The nanobody in this starting design sits against a mostly helical face of a metallopeptidase family protein from Eubacteriales. The structures and binding effects described here are all predicted by computation, and none is measured.

Target: MMPDIDTFTAWTDEACERLPEIFFRDLNLGVVVSEDLKISPDAIDDDLFILGQYERSAMGKAIYIYYGSFMKMYSDYTDNEIKDMIYHVLKHEFTHHMEGLANFRDLEVEDEIQLARYKEMKKNDHK

Starting nanobody: EVQLVESGGGLVQAGGSLRLSCVASGITISNHIMAWYRQPPGNERDWVATIFLNLPLIADSVKGRFTVSRDNAKNTLYLQMNSLEPEDTATYYCWDFWADIWGQGTLVTVSS

Modelled complex:
């Protein structure tokens, strides 16, 4: 029996609770459950679905979990099998986020140095 | 067969140090998100540290005292624990995030 989106969202929240809170660092838009069915641009017959997606945008960083895609692909699965798939999809998307955190640590130090130089120049300009 | 095996636990006096090891077999962990958790007696497992690529993350409760590292040639995850306190007494587990596999744990007892 297919869960409704509120139940699916609760299962997604439960899966997130299994992860260390530090993994959510800089994920300012969080994990968002969308009702959409998301078809891959690589689909030949509209039968390749995107279950989750890590997105970086001007508004921030988010992980989307697509309820419509899950229901299309896994409608015949048990509740526990769907929960397992949610967790596996989350793990995949969090790997992308963790890759970003690893790169941003090195870039953040350099950006902090450059920002400090900029602020010092501005102080001198206004004196 | 994929296995994680922790070792290096034991009895240590407060202020002492231990280094825990987690040897992985059946998988290569060099590009995996790996973590240490601990379970104090009668309590839930708590996150301690994570390492991924060149990024270590340490729980606030042990920051400055514990360090996580990995030796890719030995396929081994380490937890260096310094300035140990009785509150650090727990069974310590390693965890592979992607494979969702736990070791059997190694007991650390810190006496006052």
């Amino acid at each position: 029996m297919m869960p409704d989106i509120d139940t699916f969202t609760a299962w997604t929240d439960e899966a997130c609770e299994r992860l260390p809170e530090i993994f959510f660092r800089d994920l300012n838009l969080g994990v968002v459950v969308s009702e959409d069915l998301k078809i891959s641009p690589d689909a030949i017959d509209d039968d390749l679905f995107i279950l989750g997606q890590y997105e970086r945008s001007a508004m921030g960083k988010a992980i989307y979990i697509y309820y419509g895609s899950f229901m299309k692909m896994y409608s015949d699965y048990t509740d526990n099998e769907i929960k397992d798939m949610i967790y596996h999809v989350l793990k995949h998307e969090f790997t992308h986020h963790m890759e970003g955190l690893a790169n941003f640590r090195d870039l953040e130090v350099e950006d902090e140095i450059q920002l400090a130089r900029y602020k010092e120049m501005k102080k001198n300009d206004h004196k | 067969e994929v296995q994680l095996v922790e070792s290096g636990g034991g009895l240590v006096q407060a202020g002492g140090s231990l280094r825990l090891s987690c040897v992985a077999s059946g998988i290569t962990i060099s590009n995996h998100i790996m973590a240490w958790y601990r379970q104090p007696p009668g309590n839930e497992r708590d996150w301690v540290a994570t390492i991924f690529l060149n990024l270590p993350l340490i729980a606030d409760s042990v920051k400055g005292r514990f360090t996580v590292s990995r030796d890719n040639a030995k396929n081994t995850l380490y937890l260096q624990m310094n300035s140990l306190e009785p509150e650090d007494t727990a069974t310590y587990y390693c965890w592979d995030f992607w494979a969702d596999i736990w070791g059997q744990g190694t007991l650390v007892t810190v006496s006052s």

Numbering runs sequentially along each chain, with no antibody scheme applied. The binder's I33, W47, T50 and L57 lie over target P20, I22, F23 and M98. In CDR2, F52 and L55 cover the target between M98 and R105, and N54 hydrogen-bonds to its D106. In CDR3, F97 rests against target L19, F23 and K91, W98 lies along K91 and H92, and D100 forms a salt bridge with R18. Each variant is compared with its parent, the best design up to that point.

## F97→T

The replacement F97→T, in CDR3, is predicted to reduce affinity sharply. The parent's ring lies among target L19, F23 and K91, whereas the threonine variant cannot be placed on the target with confidence. There are no new contacts to read, but losing that broad nonpolar surface is the likely cause.

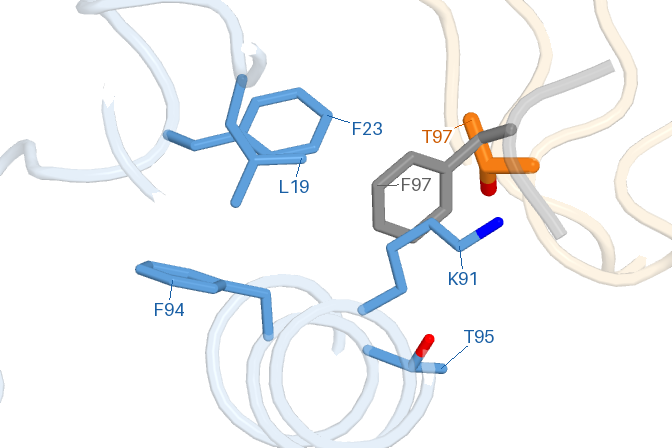
F97→T beside target L19, F23, K91, F94 and T95, with the old side chain gray, the new one orange and target residues blue. These views use one predicted model apiece and draw its polar contacts as dashes; the description keeps to bonds found in a majority of the models.

## P56→E

By the model's reckoning, P56→E in CDR2 makes a stronger binder than the parent. Neither side chain holds a steady contact with the target, so the contacts do not explain the gain. E56 is carried forward.

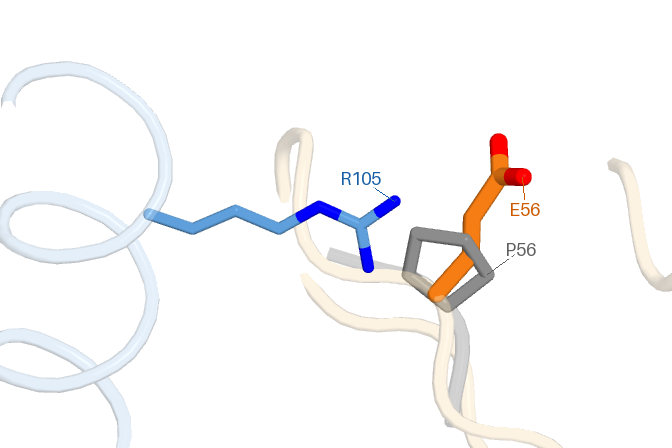
P56→E, with target R105.

## L55→A

The modelled interaction loses a great deal of strength with L55→A. This CDR2 leucine reaches target L101, A102 and R105, while alanine touches only F104. A methyl group is presumably too little to cover the nonpolar surface at the end of that helix.

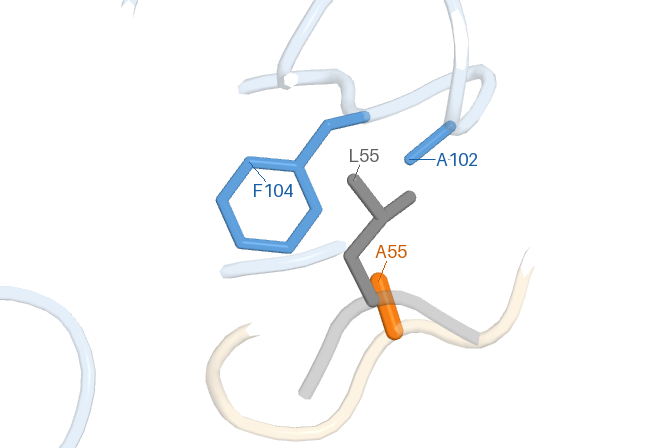
L55→A with target A102 and F104, the old binder laid onto the new pose.

## T50→I

With T50→I in CDR2, the binder is expected to outbind its parent. Threonine touches only target F23, and isoleucine keeps that contact while adding P20. Exchanging a hydroxyl for more hydrocarbon plausibly suits these two nonpolar rings. I50 joins E56 in the parent.

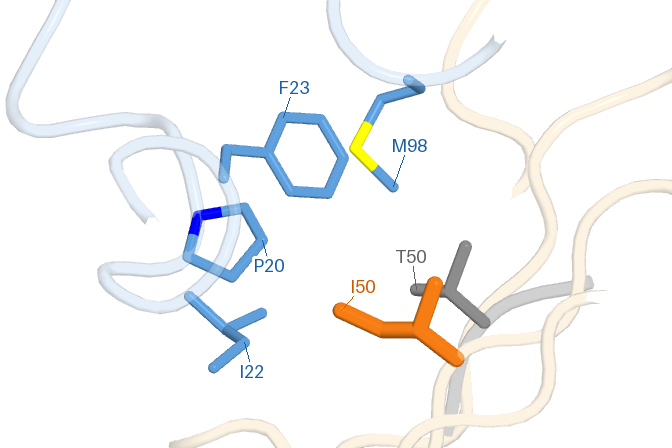
T50→I, with target P20, I22, F23 and M98.

## I50→Y

I50→Y comes out as affinity-reducing in the prediction. Tyrosine still meets target P20 and F23, but three other binder residues lose contacts: I33 with F23, W47 with P20 and L53 with F104. The site seems to have room for isoleucine, while a phenol ring props its neighbours away.

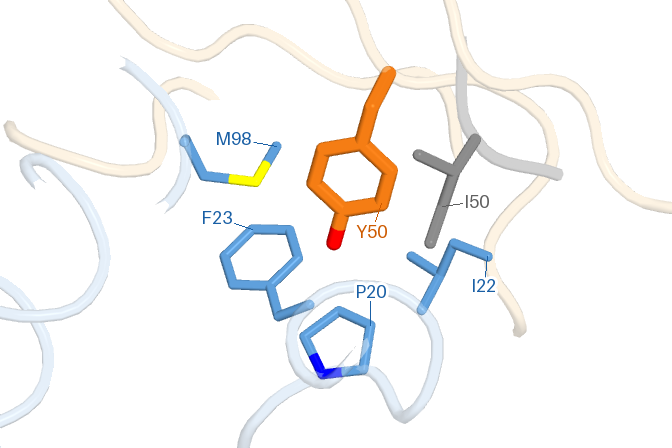
I50→Y, with target P20, I22, F23 and M98.

## L55→W

The model makes L55→W a much weaker binder than the parent. Tryptophan retains the leucine's contacts with target L101 and A102 and adds M98, so lost contacts are not the explanation. The rigid indole may simply fit less well than a branched aliphatic chain.

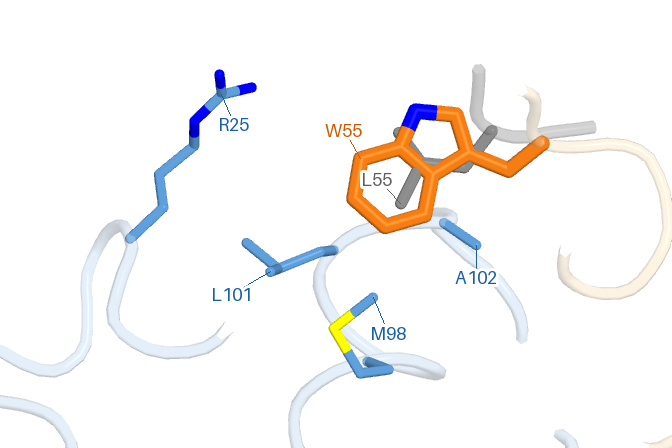
L55→W, with target R25, M98, L101 and A102.

## F97→D

With F97→D, the predicted interaction weakens greatly. Aspartate makes a salt bridge with target K91 and a hydrogen bond to Y87, but gives up L19 and F23. The pose shifts, too: the binder's I33 trades M98 for K91, F52 trades E99 for T95, L55 picks up M98, and W47 leaves P20. The new polar bonds apparently cannot replace the ring that seats CDR3.

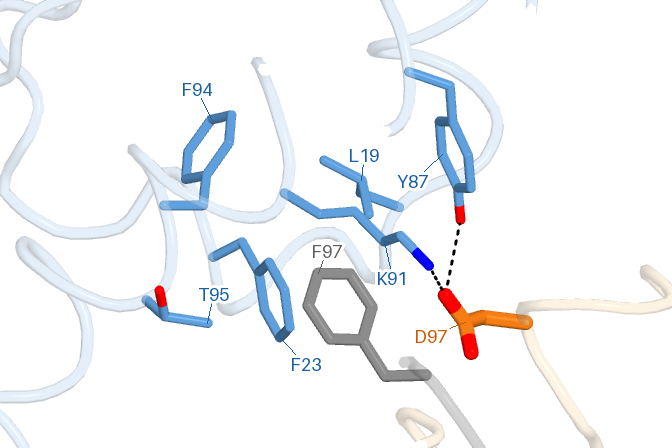
F97→D, with target L19, F23, Y87, K91, F94 and T95.

## L55→F

A binder carrying L55→F is expected to fall far behind the parent. Like tryptophan, phenylalanine touches target M98 as well as L101 and A102. With alanine and both aromatics faring badly, I would infer that this position depends on leucine's particular size and shape.

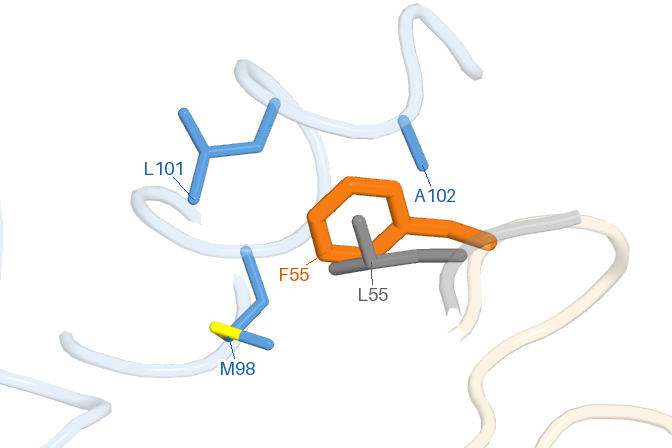
L55→F, with target M98, L101 and A102.

## I58→A

I58→A, in CDR2, is computed to be about affinity-neutral. Neither residue makes steady contact with the target, which fits the lack of effect. The parent keeps I58.

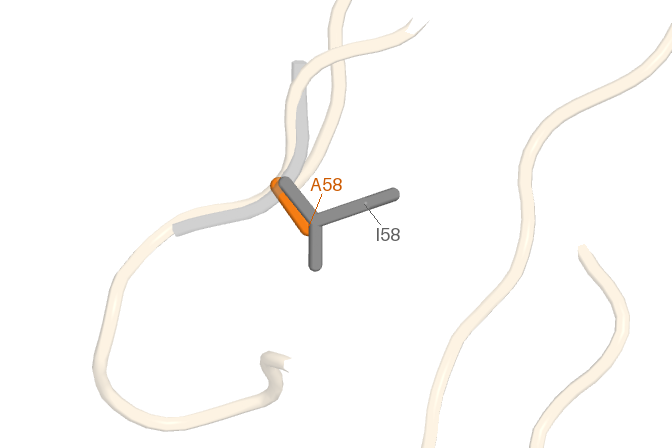
I58→A, the old binder laid onto the new pose, with no target residue close enough to draw.

## D100→V

In the model, D100→V binds more weakly than the parent. The CDR3 aspartate pairs with target R18, whereas valine has no charge to offer and leans on K91 instead. That nonpolar contact seems a poor exchange for a salt bridge.

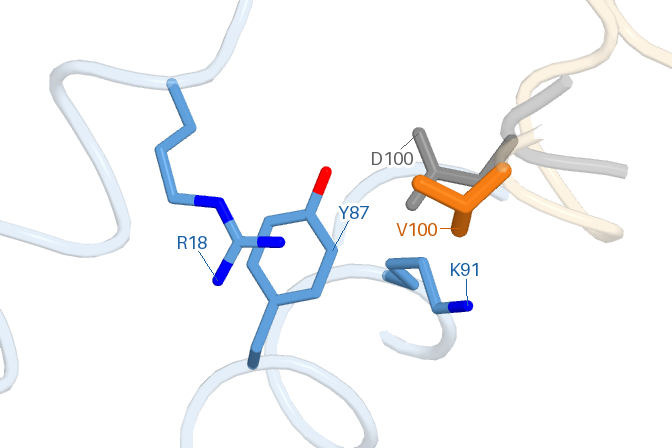
D100→V, with target R18, Y87 and K91.

## L57→N

L57→N in CDR2 costs the interaction much of its predicted strength. Asparagine still touches target I22, but a polar amide is probably a poor partner for that hydrocarbon side chain. Farther off, the binder's L53 loses target F104 and its W98 loses H88.

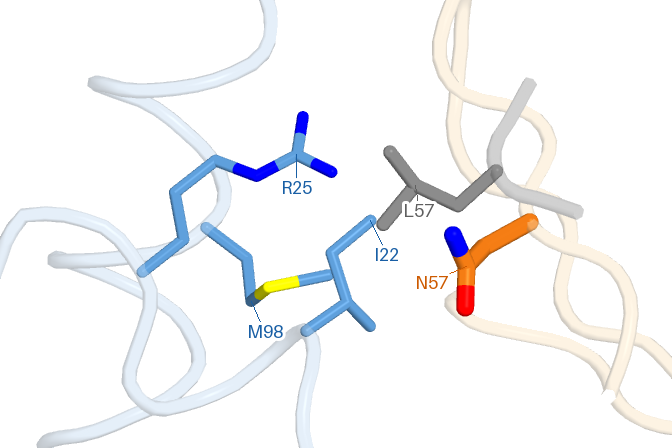
L57→N, with target I22, R25 and M98.

## W98→Q

With W98→Q in CDR3, the binder should surpass its parent, according to the model. Tryptophan lies against target H88 and K91 and bonds to K91 through the backbone. Glutamine gives up the ring contacts, keeps the backbone bond and adds a hydrogen bond to T95. A flexible amide appears to suit this polar stretch of helix better than an indole. Q98 is carried forward with I50 and E56.

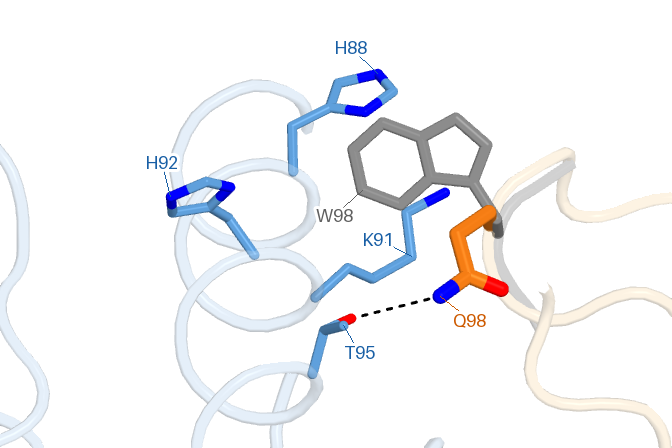
W98→Q, with target H88, K91, H92 and T95.

## F97→P

The prediction classes F97→P as strongly affinity-reducing. Proline makes a backbone hydrogen bond to target K91 but loses the ring's contacts there and with L19 and F23. The binder's Q98 also loses both hydrogen bonds, and D100 its salt bridge. Proline may distort the loop, but what it shares with threonine and aspartate is the missing ring.

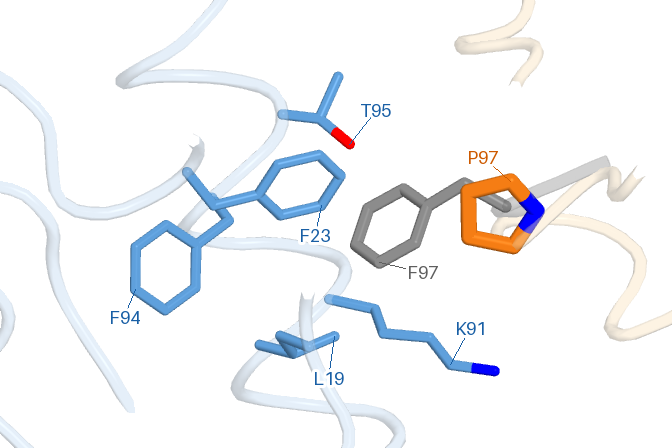
F97→P, with target L19, F23, K91, F94 and T95.

## F52→I

The model rates F52→I, in CDR2, a weaker binder than the parent. Phenylalanine spans target M98 and E99; isoleucine keeps M98 but exchanges E99 for A102, and the binder's Q98 loses its bond to T95. The flat ring may cover this helix better and help keep CDR3 in register.

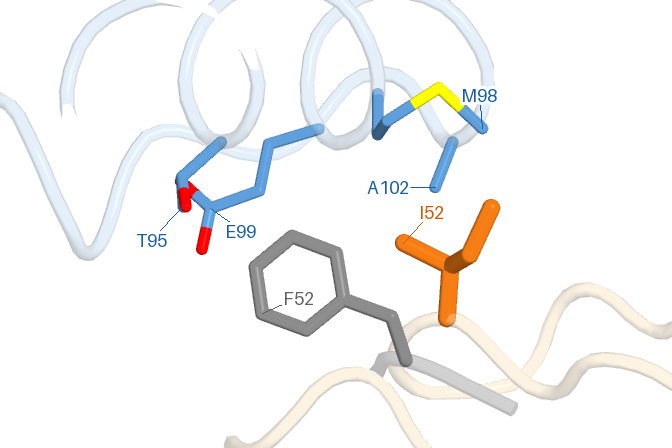
F52→I, with target T95, M98, E99 and A102.

## A99→N

With A99→N in CDR3, the computed interaction stays about as strong as the parent's. Alanine has no steady target contact, and asparagine only grazes target K91, while the binder's L55 slips off L101. These changes seem to amount to little, and A99 stays.

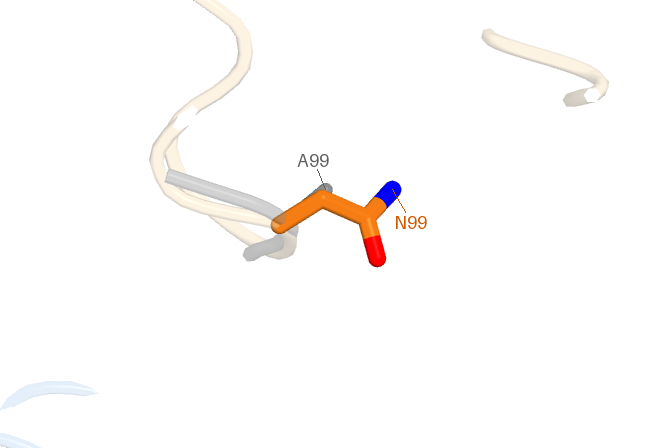
A99→N, with no target residue close enough to draw.

## D100→Y

With D100→Y, the binder is predicted to underperform the parent. Tyrosine settles against target Y87, and the salt bridge with R18 is gone. As with valine, added surface does not seem to make up for the charge.

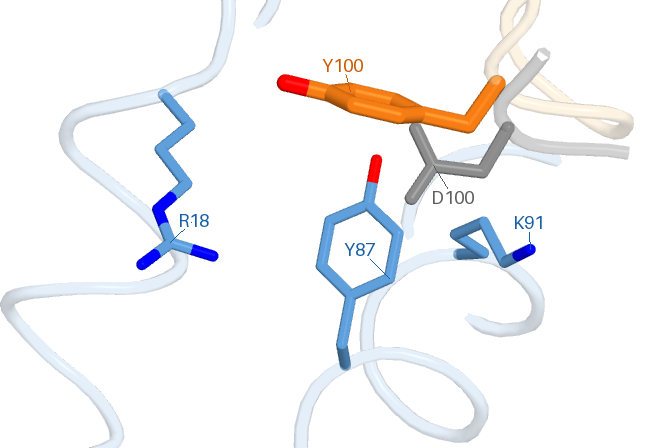
D100→Y, with target R18, Y87 and K91.

## D100→H

D100→H is computed to lower affinity. Histidine hydrogen-bonds to target R18 and touches Y87, but forms no salt bridge. Since even this polar replacement falls short, the negative charge is probably what R18 needs.

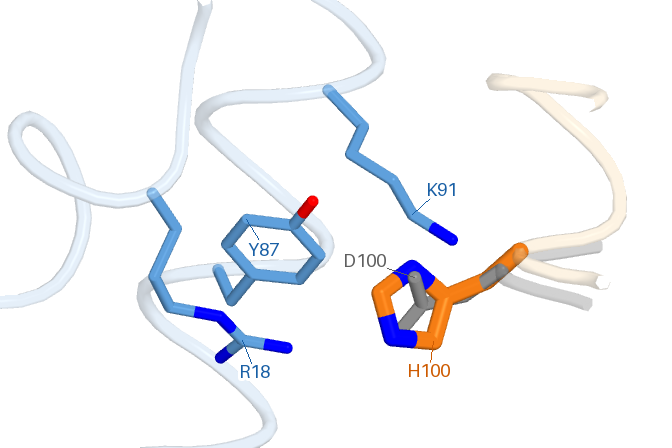
D100→H, with target R18, Y87 and K91.

## What the target wants

The best design carries T50→I, P56→E and W98→Q. It is predicted to bind far better than the start, with moderate confidence in its interface.

Final nanobody: EVQLVESGGGLVQAGGSLRLSCVASGITISNHIMAWYRQPPGNERDWVAIIFLNLELIADSVKGRFTVSRDNAKNTLYLQMNSLEPEDTATYYCWDFQADIWGQGTLVTVSS

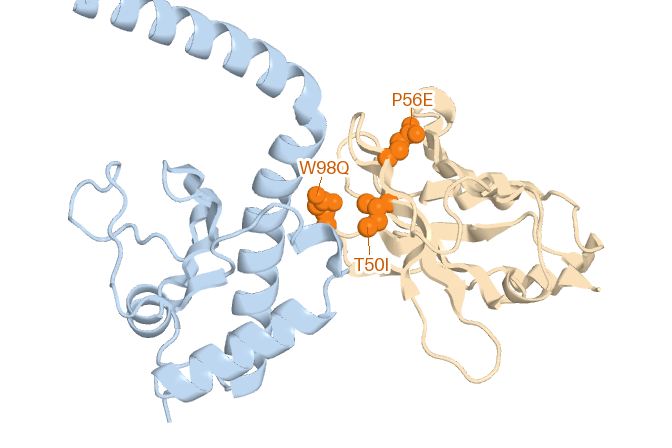
The final complex, with the target pale blue, the binder pale orange and the side chains that differ from the start as orange spheres.

The predictions favor closely fitted hydrophobic side chains over the target's P20, I22, F23, M98, L101 and A102. On the binder, that means phenylalanine at 97 against target L19, F23 and K91, phenylalanine at 52 over M98 and E99, leucine at 55 on L101 and A102, leucine at 57 on I22, and isoleucine at 50 on P20 and F23. Binder I33, W47, L53 and W95 also contribute contacts, but are untested.

Along the polar edge, the predictions favor aspartate at binder position 100 for target R18 and glutamine at 98 for K91 and T95. Glutamate at 56 helps without an evident contact, and positions 58 and 99 tolerate the one replacement tried at each.

They disfavor removing the ring at 97 or 52, a polar amide at 57, alanine at 55, aromatic bulk at 50 or 55, and losing the charge at 100. Extra contacts do not by themselves improve predicted binding here; the shape and chemistry of the side chain have to match the surface beneath it.